# Shaping a nanobody against a GPW/gp25 family protein

The surface considered here belongs to a GPW/gp25 family protein from Alteromonadales. It consists of a helical face and an adjoining strand, where nonpolar side chains lie among polar and positively charged ones.

The target sequence is: MWQGMNKSTGRKITDAEHISQSVTDIITTPIGSRVMRRNYGSYVPRLLDYPQNNATRMRLIAATVMALTDFEPRIRVRKVEIYADKGGKMLMTINADRADSGEMLTLENIRMTTA

The starting binder, a nanobody (VHH), is: QLQLVESGGGLVQAGGSMRLSCAASGSIARYFMGWHRQAPGKQRELVAAIVGNVPLYDDSVKGRFTISRDNTKNTVYLQMNSLKVEDTAVYYCARIELSGSSYRVYWGQGTQVTVSS

A model of the two together, with the target as the first chain:
Amino acid sequence: MWQGMNKSTGRKITDAEHISQSVTDIITTPIGSRVMRRNYGSYVPRLLDYPQNNATRMRLIAATVMALTDFEPRIRVRKVEIYADKGGKMLMTINADRADSGEMLTLENIRMTTA
Amino acid sequence: QLQLVESGGGLVQAGGSMRLSCAASGSIARYFMGWHRQAPGKQRELVAAIVGNVPLYDDSVKGRFTISRDNTKNTVYLQMNSLKVEDTAVYYCARIELSGSSYRVYWGQGTQVTVSS
Repeated sequence: MWQGMNKSTGRKITDAEHISQSVTDIITTPIGSRVMRRNYGSYVPRLLDYPQNNATRMRLIAATVMALTDFEPRIRVRKVEIYADKGGKMLMTINADRADSGEMLTLENIRMTTA
Repeated sequence: QLQLVESGGGLVQAGGSMRLSCAASGSIARYFMGWHRQAPGKQRELVAAIVGNVPLYDDSVKGRFTISRDNTKNTVYLQMNSLKVEDTAVYYCARIELSGSSYRVYWGQGTQVTVSS
């Protein structure tokens, strides 16, 4: 059992890790690629094939917000920043509020599909 | 089908302010709405966009322009402050659809903004 129903050590970080994993899955899954959920995912993987300029950057952020609004209801996105790490890997930082409490949550190092 | 009608453009002196409006014939909620501009001899460029409650700006207008929307009126606004001569362009409202496997843009007819020195 990868993480049992009662294996939590009581740490709040487990919820944030599950949200981060879900966010990554949503962003990296091309829309239409899931046989059982054809609308699930984001347009982000297709936008990574475009020239990476300011217009594409703005579209990447918009695609992320739209997908998370549809498929990750535990958060409300406030800001998305896209950056490259030292190895050139494209990453996101997502600032959000938890929908249930209003508590701020920062999701760092969210990967996108490498092109 | 969907119609986008821009208004609010005109002549303004440098340093001045202007607010553009874009009235949509249908819902704009949850859509990627944007303002593009096209200066004479230049390509049309995206300068501001909003999706959900998240605004986005090109670096050339950040801090001077503010995009907002009123979903009850199906209207998007662009507040432009500290205008410069280089902001002179035709400004177009757009609805950008990224749902499903399609990428599609619905354009308005444009409104002229002229900034005089």

All structures and outcomes are computed, so every effect on binding is a prediction, not a measurement. Residues are numbered sequentially along each chain, without an antibody numbering scheme. Each candidate is made from the best design so far and compared with it, beginning with the starting nanobody, which has no reliable placement on the target.

## 1. Position 32

The mutation is F to W at position 32 in CDR1, where the phenylalanine has no assignable contacts. It is predicted to be neutral and is not kept. W32 rests against target R59 and A62, but the larger ring apparently adds too little to matter.

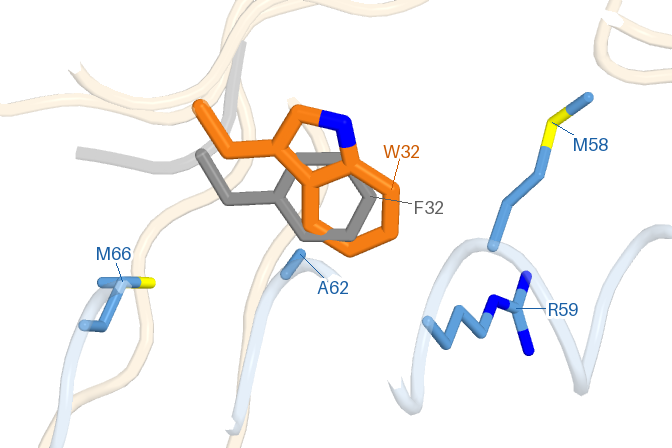
F to W at position 32, with the old side chain gray, the new one orange, and target M58, R59, A62 and M66 blue. Dashes in these pictures mark polar contacts in a single prediction; the description keeps to bonds found in a majority of the models.

## 2. Positions 54 and 56

Two CDR2 residues without established partners change: V to N at position 54 and L to F at position 56. Predicted affinity falls, and the starting design stays. The candidate has no dependable placement either, so contacts cannot explain the decline.

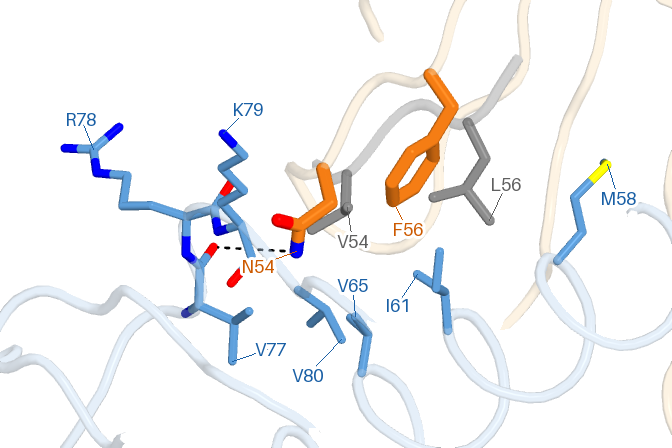
V to N at position 54 and L to F at position 56, with target M58, I61, V65 and V77 to V80.

## 3. Position 53

This candidate carries N to V at position 53, a CDR2 site with no defined contacts. Predicted affinity holds level, and the mutation is dropped. V53 only grazes target V77 and R78, probably burying little of its nonpolar surface.

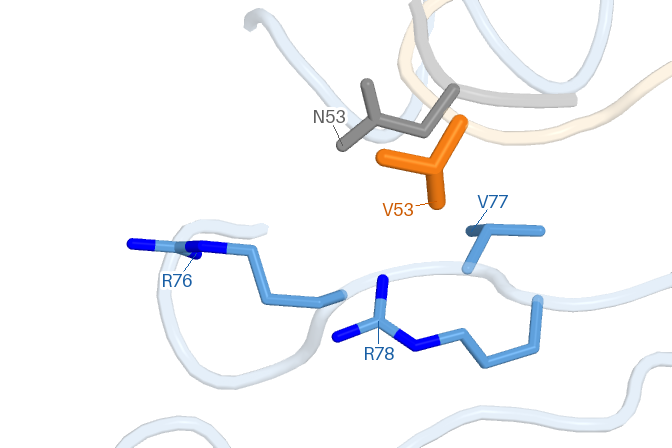
N to V at position 53, with target R76, V77 and R78.

## 4. Positions 56 and 102

L to V at position 56 in CDR2 accompanies S to R at position 102 in CDR3; neither original residue has a known partner. The pair is predicted to be harmless but is not adopted. V56 lies against target M58 and I61, a reasonable nonpolar match, while R102 brushes the similarly charged target R46.

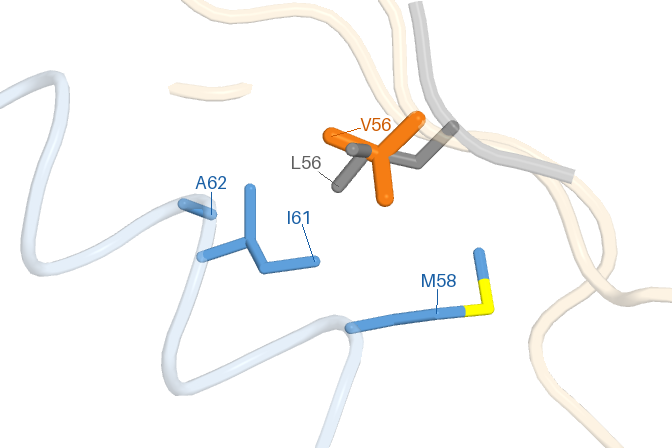
L to V at position 56, with target M58, I61 and A62.

## 5. Positions 53 and 58

CDR2, still without defined contacts, receives N to P at position 53 and D to G at position 58. The combination is predicted to be deleterious and is discarded. No reliable placement emerges. Proline restricts a backbone and glycine loosens it, so an altered loop shape is one possible cause.

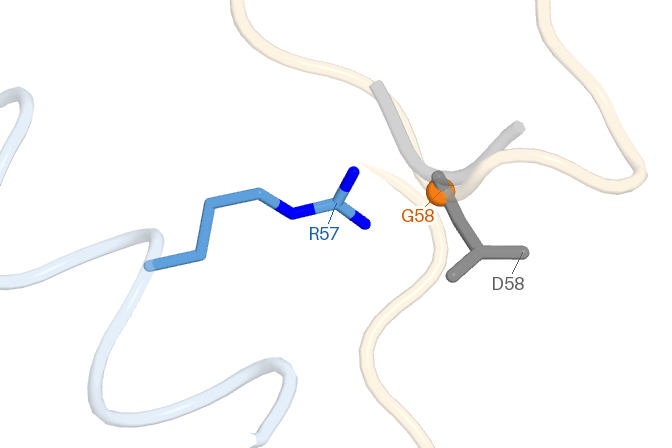
D to G at position 58, with target R57 and the old binder superimposed on the new pose.

## 6. Position 30

R to K at position 30 preserves the positive charge of a CDR1 residue with no established partner. The modelled outcome is essentially unchanged, and arginine stays. The binder's location remains uncertain, so little can be learned about this site.

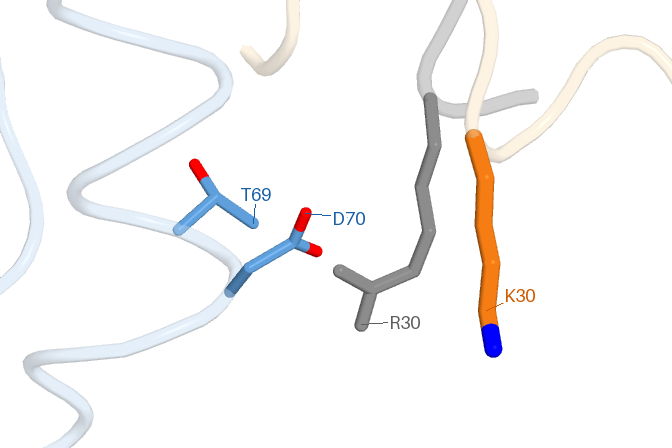
R to K at position 30, with target T69 and D70.

## 7. Positions 98 and 100

The mutations are L to I at position 98 and G to F at position 100, both at CDR3 sites whose contacts are undefined. They are predicted to be neutral and are left behind. Even with an added aromatic ring, the nanobody finds no convincing orientation.

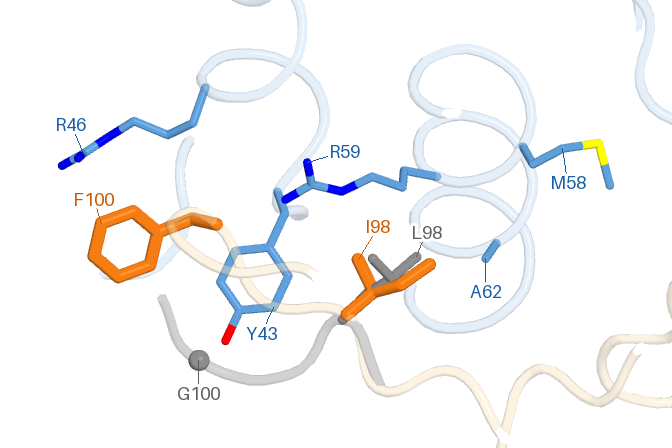
L to I at position 98 and G to F at position 100, with target Y43, R46, R59 and A62 and the old binder overlaid on the new pose.

## 8. Positions 52, 101 and 105

G to Y at position 52 in CDR2 joins two CDR3 mutations, S to G at position 101 and V to Y at position 105. None of the old residues has assignable contacts. The modelled interface improves greatly, and this becomes the best design so far.

The binder now has a defined placement. Y52 leans on target T69, G101 lightly meets target Y43 and R46, and Y105 has no persistent partner. The ring at 52 may supply packing while glycine lets CDR3 approach the target, but their contributions cannot be separated.

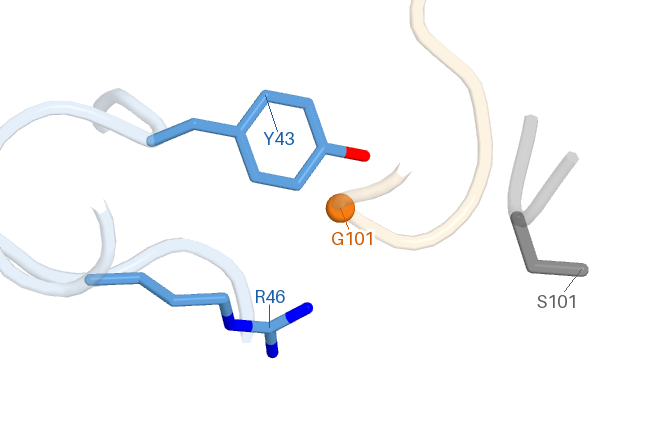
S to G at position 101, with target Y43 and R46 and the old binder superimposed on the new pose.

## 9. Positions 53, 54 and 58

CDR2 takes N to V at position 53, V to M at position 54 and D to S at position 58. Beforehand, binder N53 has no regular partner, V54 sits against target V65, V77 and R78, and D58 hydrogen-bonds to target N54. Predicted affinity falls sharply, and the candidate is rejected.

The defined placement is lost. Methionine may be too long for the valine's niche, and serine too short to preserve the hydrogen bond.

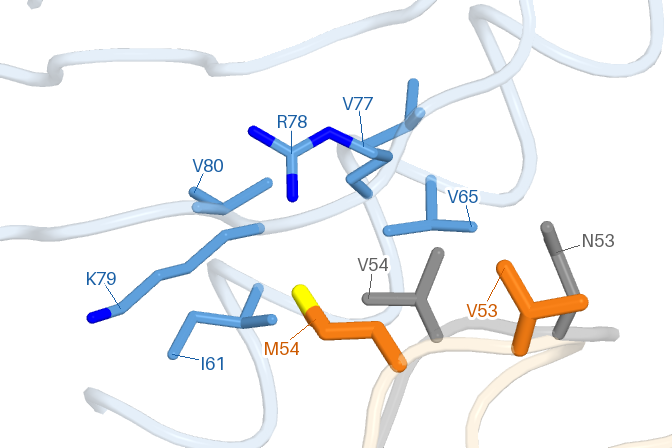
V to M at position 54 and N to V at position 53, with target I61, V65 and V77 to V80.

## 10. Positions 53 and 103

N to E at position 53 in CDR2 is paired with Y to W at position 103 in CDR3. N53 makes no lasting contact, whereas Y103 lies along target R59 and hydrogen-bonds to its backbone. The pair is predicted to be beneficial and is carried forward.

W103 gives up the hydrogen bond but covers target A62 as well as R59, while E53 has no consistent partner in this model. Broader packing could explain the gain, as could a negative charge near a basic surface.

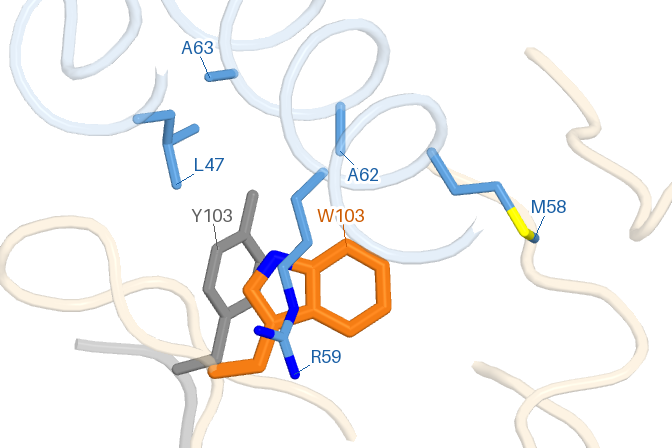
Y to W at position 103, with target L47, M58, R59, A62 and A63.

## 11. Positions 98 and 103

In CDR3, L to M at position 98 replaces a residue touching target Y43, A63 and M66, and W to R at position 103 replaces the ring over target R59 and A62. The modelled interface deteriorates severely, so neither is kept.

M98 retains Y43 and M66 but loses A63, and R103 brings a positive charge close to target R59. Repulsion and poorer packing probably outweigh a new contact between binder F32 and target A62.

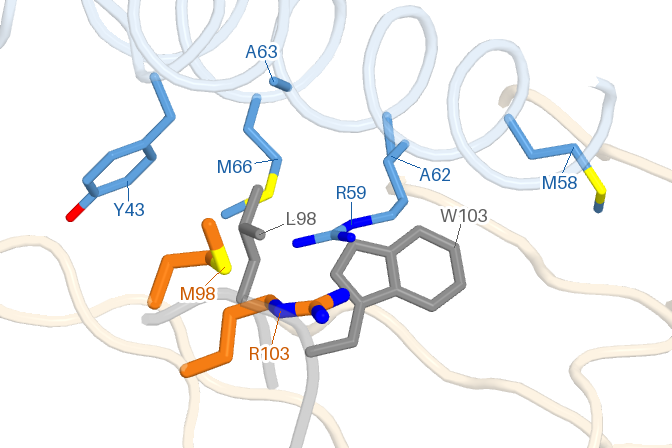
L to M at position 98 and W to R at position 103, with target Y43, R59, A62, A63 and M66.

## 12. Position 51

V to I at position 51 enlarges a CDR2 side chain resting on target A62 and V65. The mutation is predicted to be harmless, though valine is retained. I51 has the same partners, and binder L98 now also reaches A62. The site seems to tolerate the extra carbon without rewarding it.

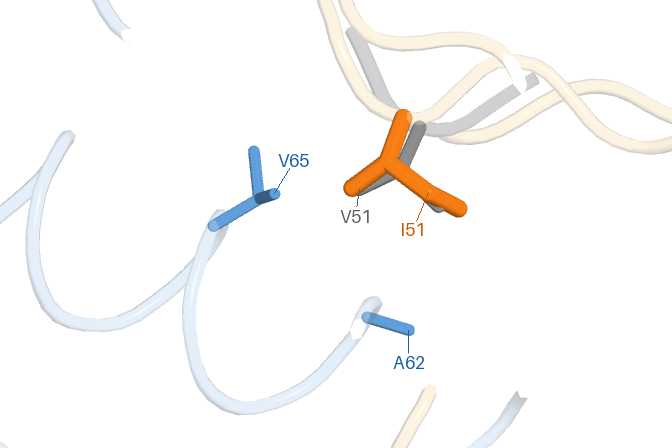
V to I at position 51, with target A62 and V65.

## 13. Positions 57 and 100

Y to W at position 57 in CDR2 comes with G to N at position 100 in CDR3. Binder Y57 skims target M58, and the G100 backbone hydrogen-bonds to target Y43 and R46. Predicted affinity stays about the same, and the pair is set aside.

W57 only grazes target R57 and M58, and N100 keeps the backbone bonds. Neither side chain appears central to the interface.

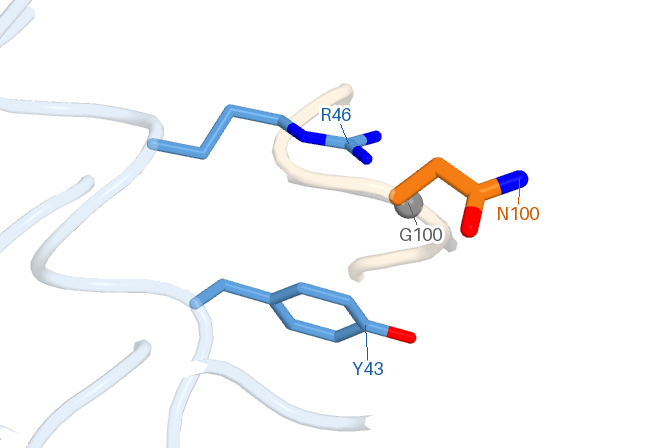
G to N at position 100, with target Y43 and R46.

## 14. Positions 52 and 103

This candidate combines Y to R at position 52 in CDR2 with W to Y at position 103 in CDR3. Y52 contacts target T69, and W103 covers target R59 and A62. The result is predicted to be neutral, leaving the best design so far in place.

R52 lies against target V65 and T69, and Y103 packs against R59 and bonds to its backbone again. Binder F32 gains contact with target A62, and binder Y105 hydrogen-bonds to R59. Arginine's long stem may stand in for the ring, although opposing effects could also cancel.

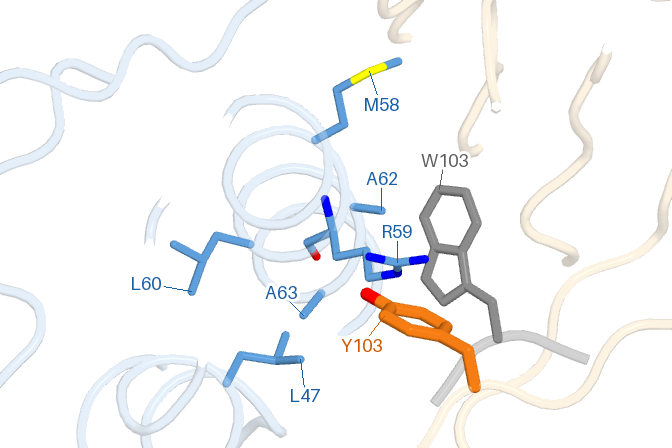
W to Y at position 103, with target L47, R59, A62 and A63.

## 15. Positions 32 and 55

F to I at position 32 alters a CDR1 residue touching target M66, and P to T at position 55 alters a CDR2 residue with no stable contact. Predicted affinity rises, and both mutations are kept.

I32 meets target A62 and M66, and binder V51 also reaches M66, although the G100 backbone loses its bond to target R46. The branched isoleucine may fit the helix more closely. T55 has no lasting partner, but removing proline could help by relaxing the loop.

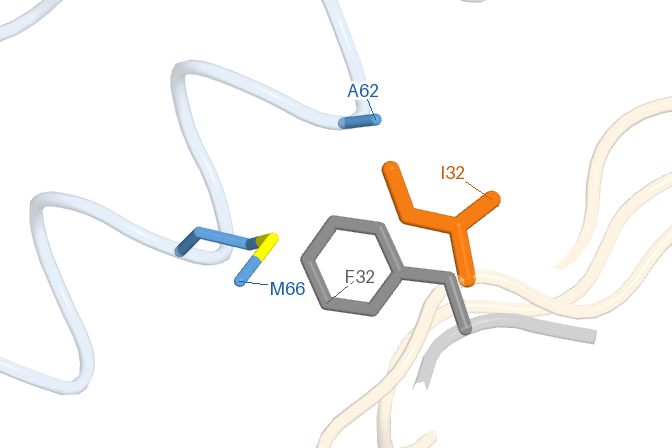
F to I at position 32, with target A62 and M66.

## 16. Positions 52 and 54

CDR2 receives Y to T at position 52 and V to S at position 54. At this stage Y52 covers target V65, M66 and T69, and V54 contacts target V65, V77 and R78. The pair is predicted to be strongly deleterious and is discarded.

The binder shifts. T52 touches target V65 and R78 and bonds to the R78 backbone, while S54 touches target I61 and bonds to the V80 backbone. Binder I32 and A49 pick up target M58, and V51 picks up I61, but I32 loses M66 and V51 loses V65 and M66. The new hydrogen bonds apparently cannot replace the original nonpolar fit.

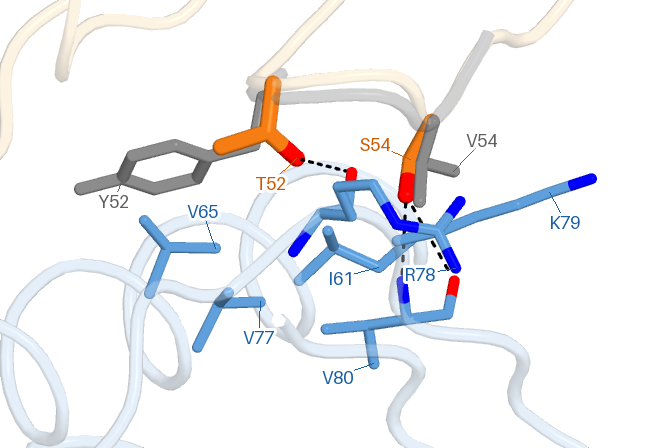
V to S at position 54 and Y to T at position 52, with target I61, V65 and V77 to V80 and the old binder overlaid on the new pose.

## 17. Positions 51, 53 and 98

V to D at position 51 and E to I at position 53 in CDR2 join L to D at position 98 in CDR3. V51 rests on target A62, V65 and M66, E53 brushes target V77 and R78, and L98 contacts target Y43 and A63. Predicted affinity falls steeply, and none is retained.

The binder can no longer be placed reliably. A likely cause is the cost of burying charged aspartates against largely nonpolar surface.

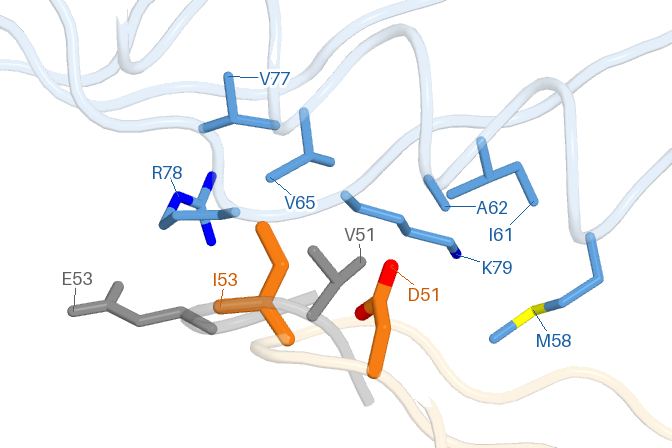
V to D at position 51 and E to I at position 53, with target A62, V65, V77 and R78.

## 18. Position 102

S to V at position 102 changes a CDR3 residue with no persistent target contact. The mutation is predicted to be helpful and is carried forward. V102 has no regular partner either, and binder V51 loses target M66, so the contacts do not explain the gain. An effect on loop shape is possible.

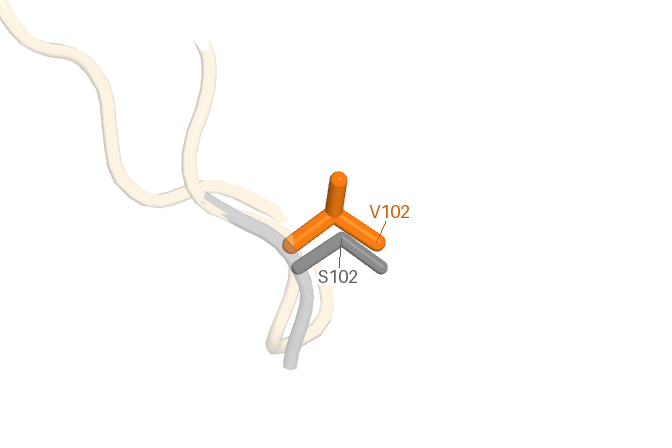
S to V at position 102, with no target residue near enough to be drawn.

## 19. Positions 54 and 101

V to I at position 54 in CDR2 is combined with G to S at position 101 in CDR3. V54 nestles among target V65, V77, R78 and K79, and the G101 backbone hydrogen-bonds to target Y43. The modelled interface deteriorates, and the candidate is dropped.

I54 loses K79, while S101 loses the hydrogen bond and only skims target Y43 and R46. Binder Y52 leaves target V65, though L56 gains target A62. Either mutated site may lack room for a larger residue.

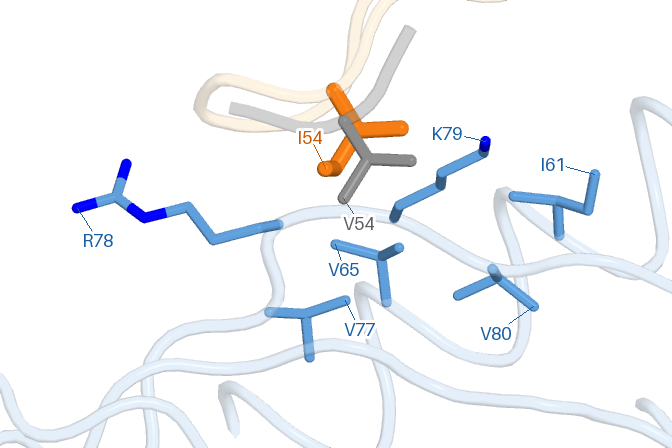
V to I at position 54, with target I61, V65 and V77 to V80.

## The resulting design

The best design overall is candidate 18, which also carries the mutations of candidates 8, 10 and 15. Its predicted affinity is far above that of the starting nanobody, and its interface is modelled with confidence.

Its sequence is: QLQLVESGGGLVQAGGSMRLSCAASGSIARYIMGWHRQAPGKQRELVAAIVYEVTLYDDSVKGRFTISRDNTKNTVYLQMNSLKVEDTAVYYCARIELSGGVWRYYWGQGTQVTVSS

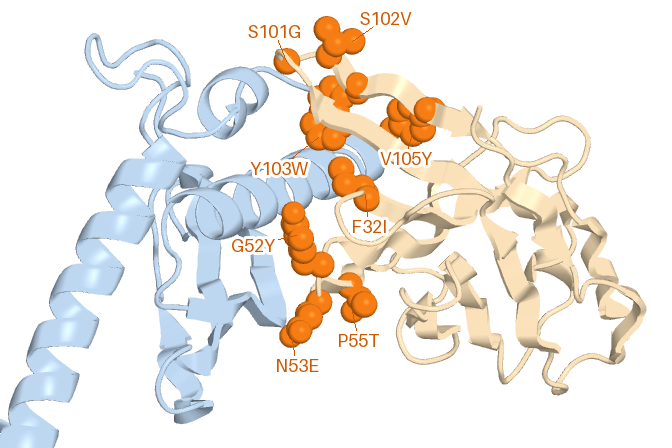
The final complex, with the target pale blue, the binder pale orange and side chains that differ from the start as orange spheres.

## What this target wants from a binder

The predictions favor nonpolar coverage of the helical face. Binder I32 covers target A62 and M66, V51 covers A62 and V65, and L98 meets Y43 and M66. Binder L56 lies on target M58 and I61, with framework L46 also on M58. Large side chains appear to suit position 52, over target V65 and T69, and an aromatic ring suits position 103, where tryptophan meets target L47 and R59. Arginine at 52 with tyrosine at 103 is predicted to serve about equally well.

Compact residues are favored at position 54, where valine fits between helix and strand, and at 101, where the glycine backbone bonds to target Y43. Every candidate replacing binder V54 fares worse in the models, although none changes it alone. Polar contacts complete the interface: binder D58 hydrogen-bonds to target N54, and E53 forms a salt bridge with target R78 in the final model. Valine is preferred to serine at 102 despite having no steady partner.

With the caution that these lessons come from combined mutations, the predictions argue against negative charges at binder positions 51 and 98, a positive charge at 103 beside target R59, and small polar residues in place of the packing side chains at 52 and 54.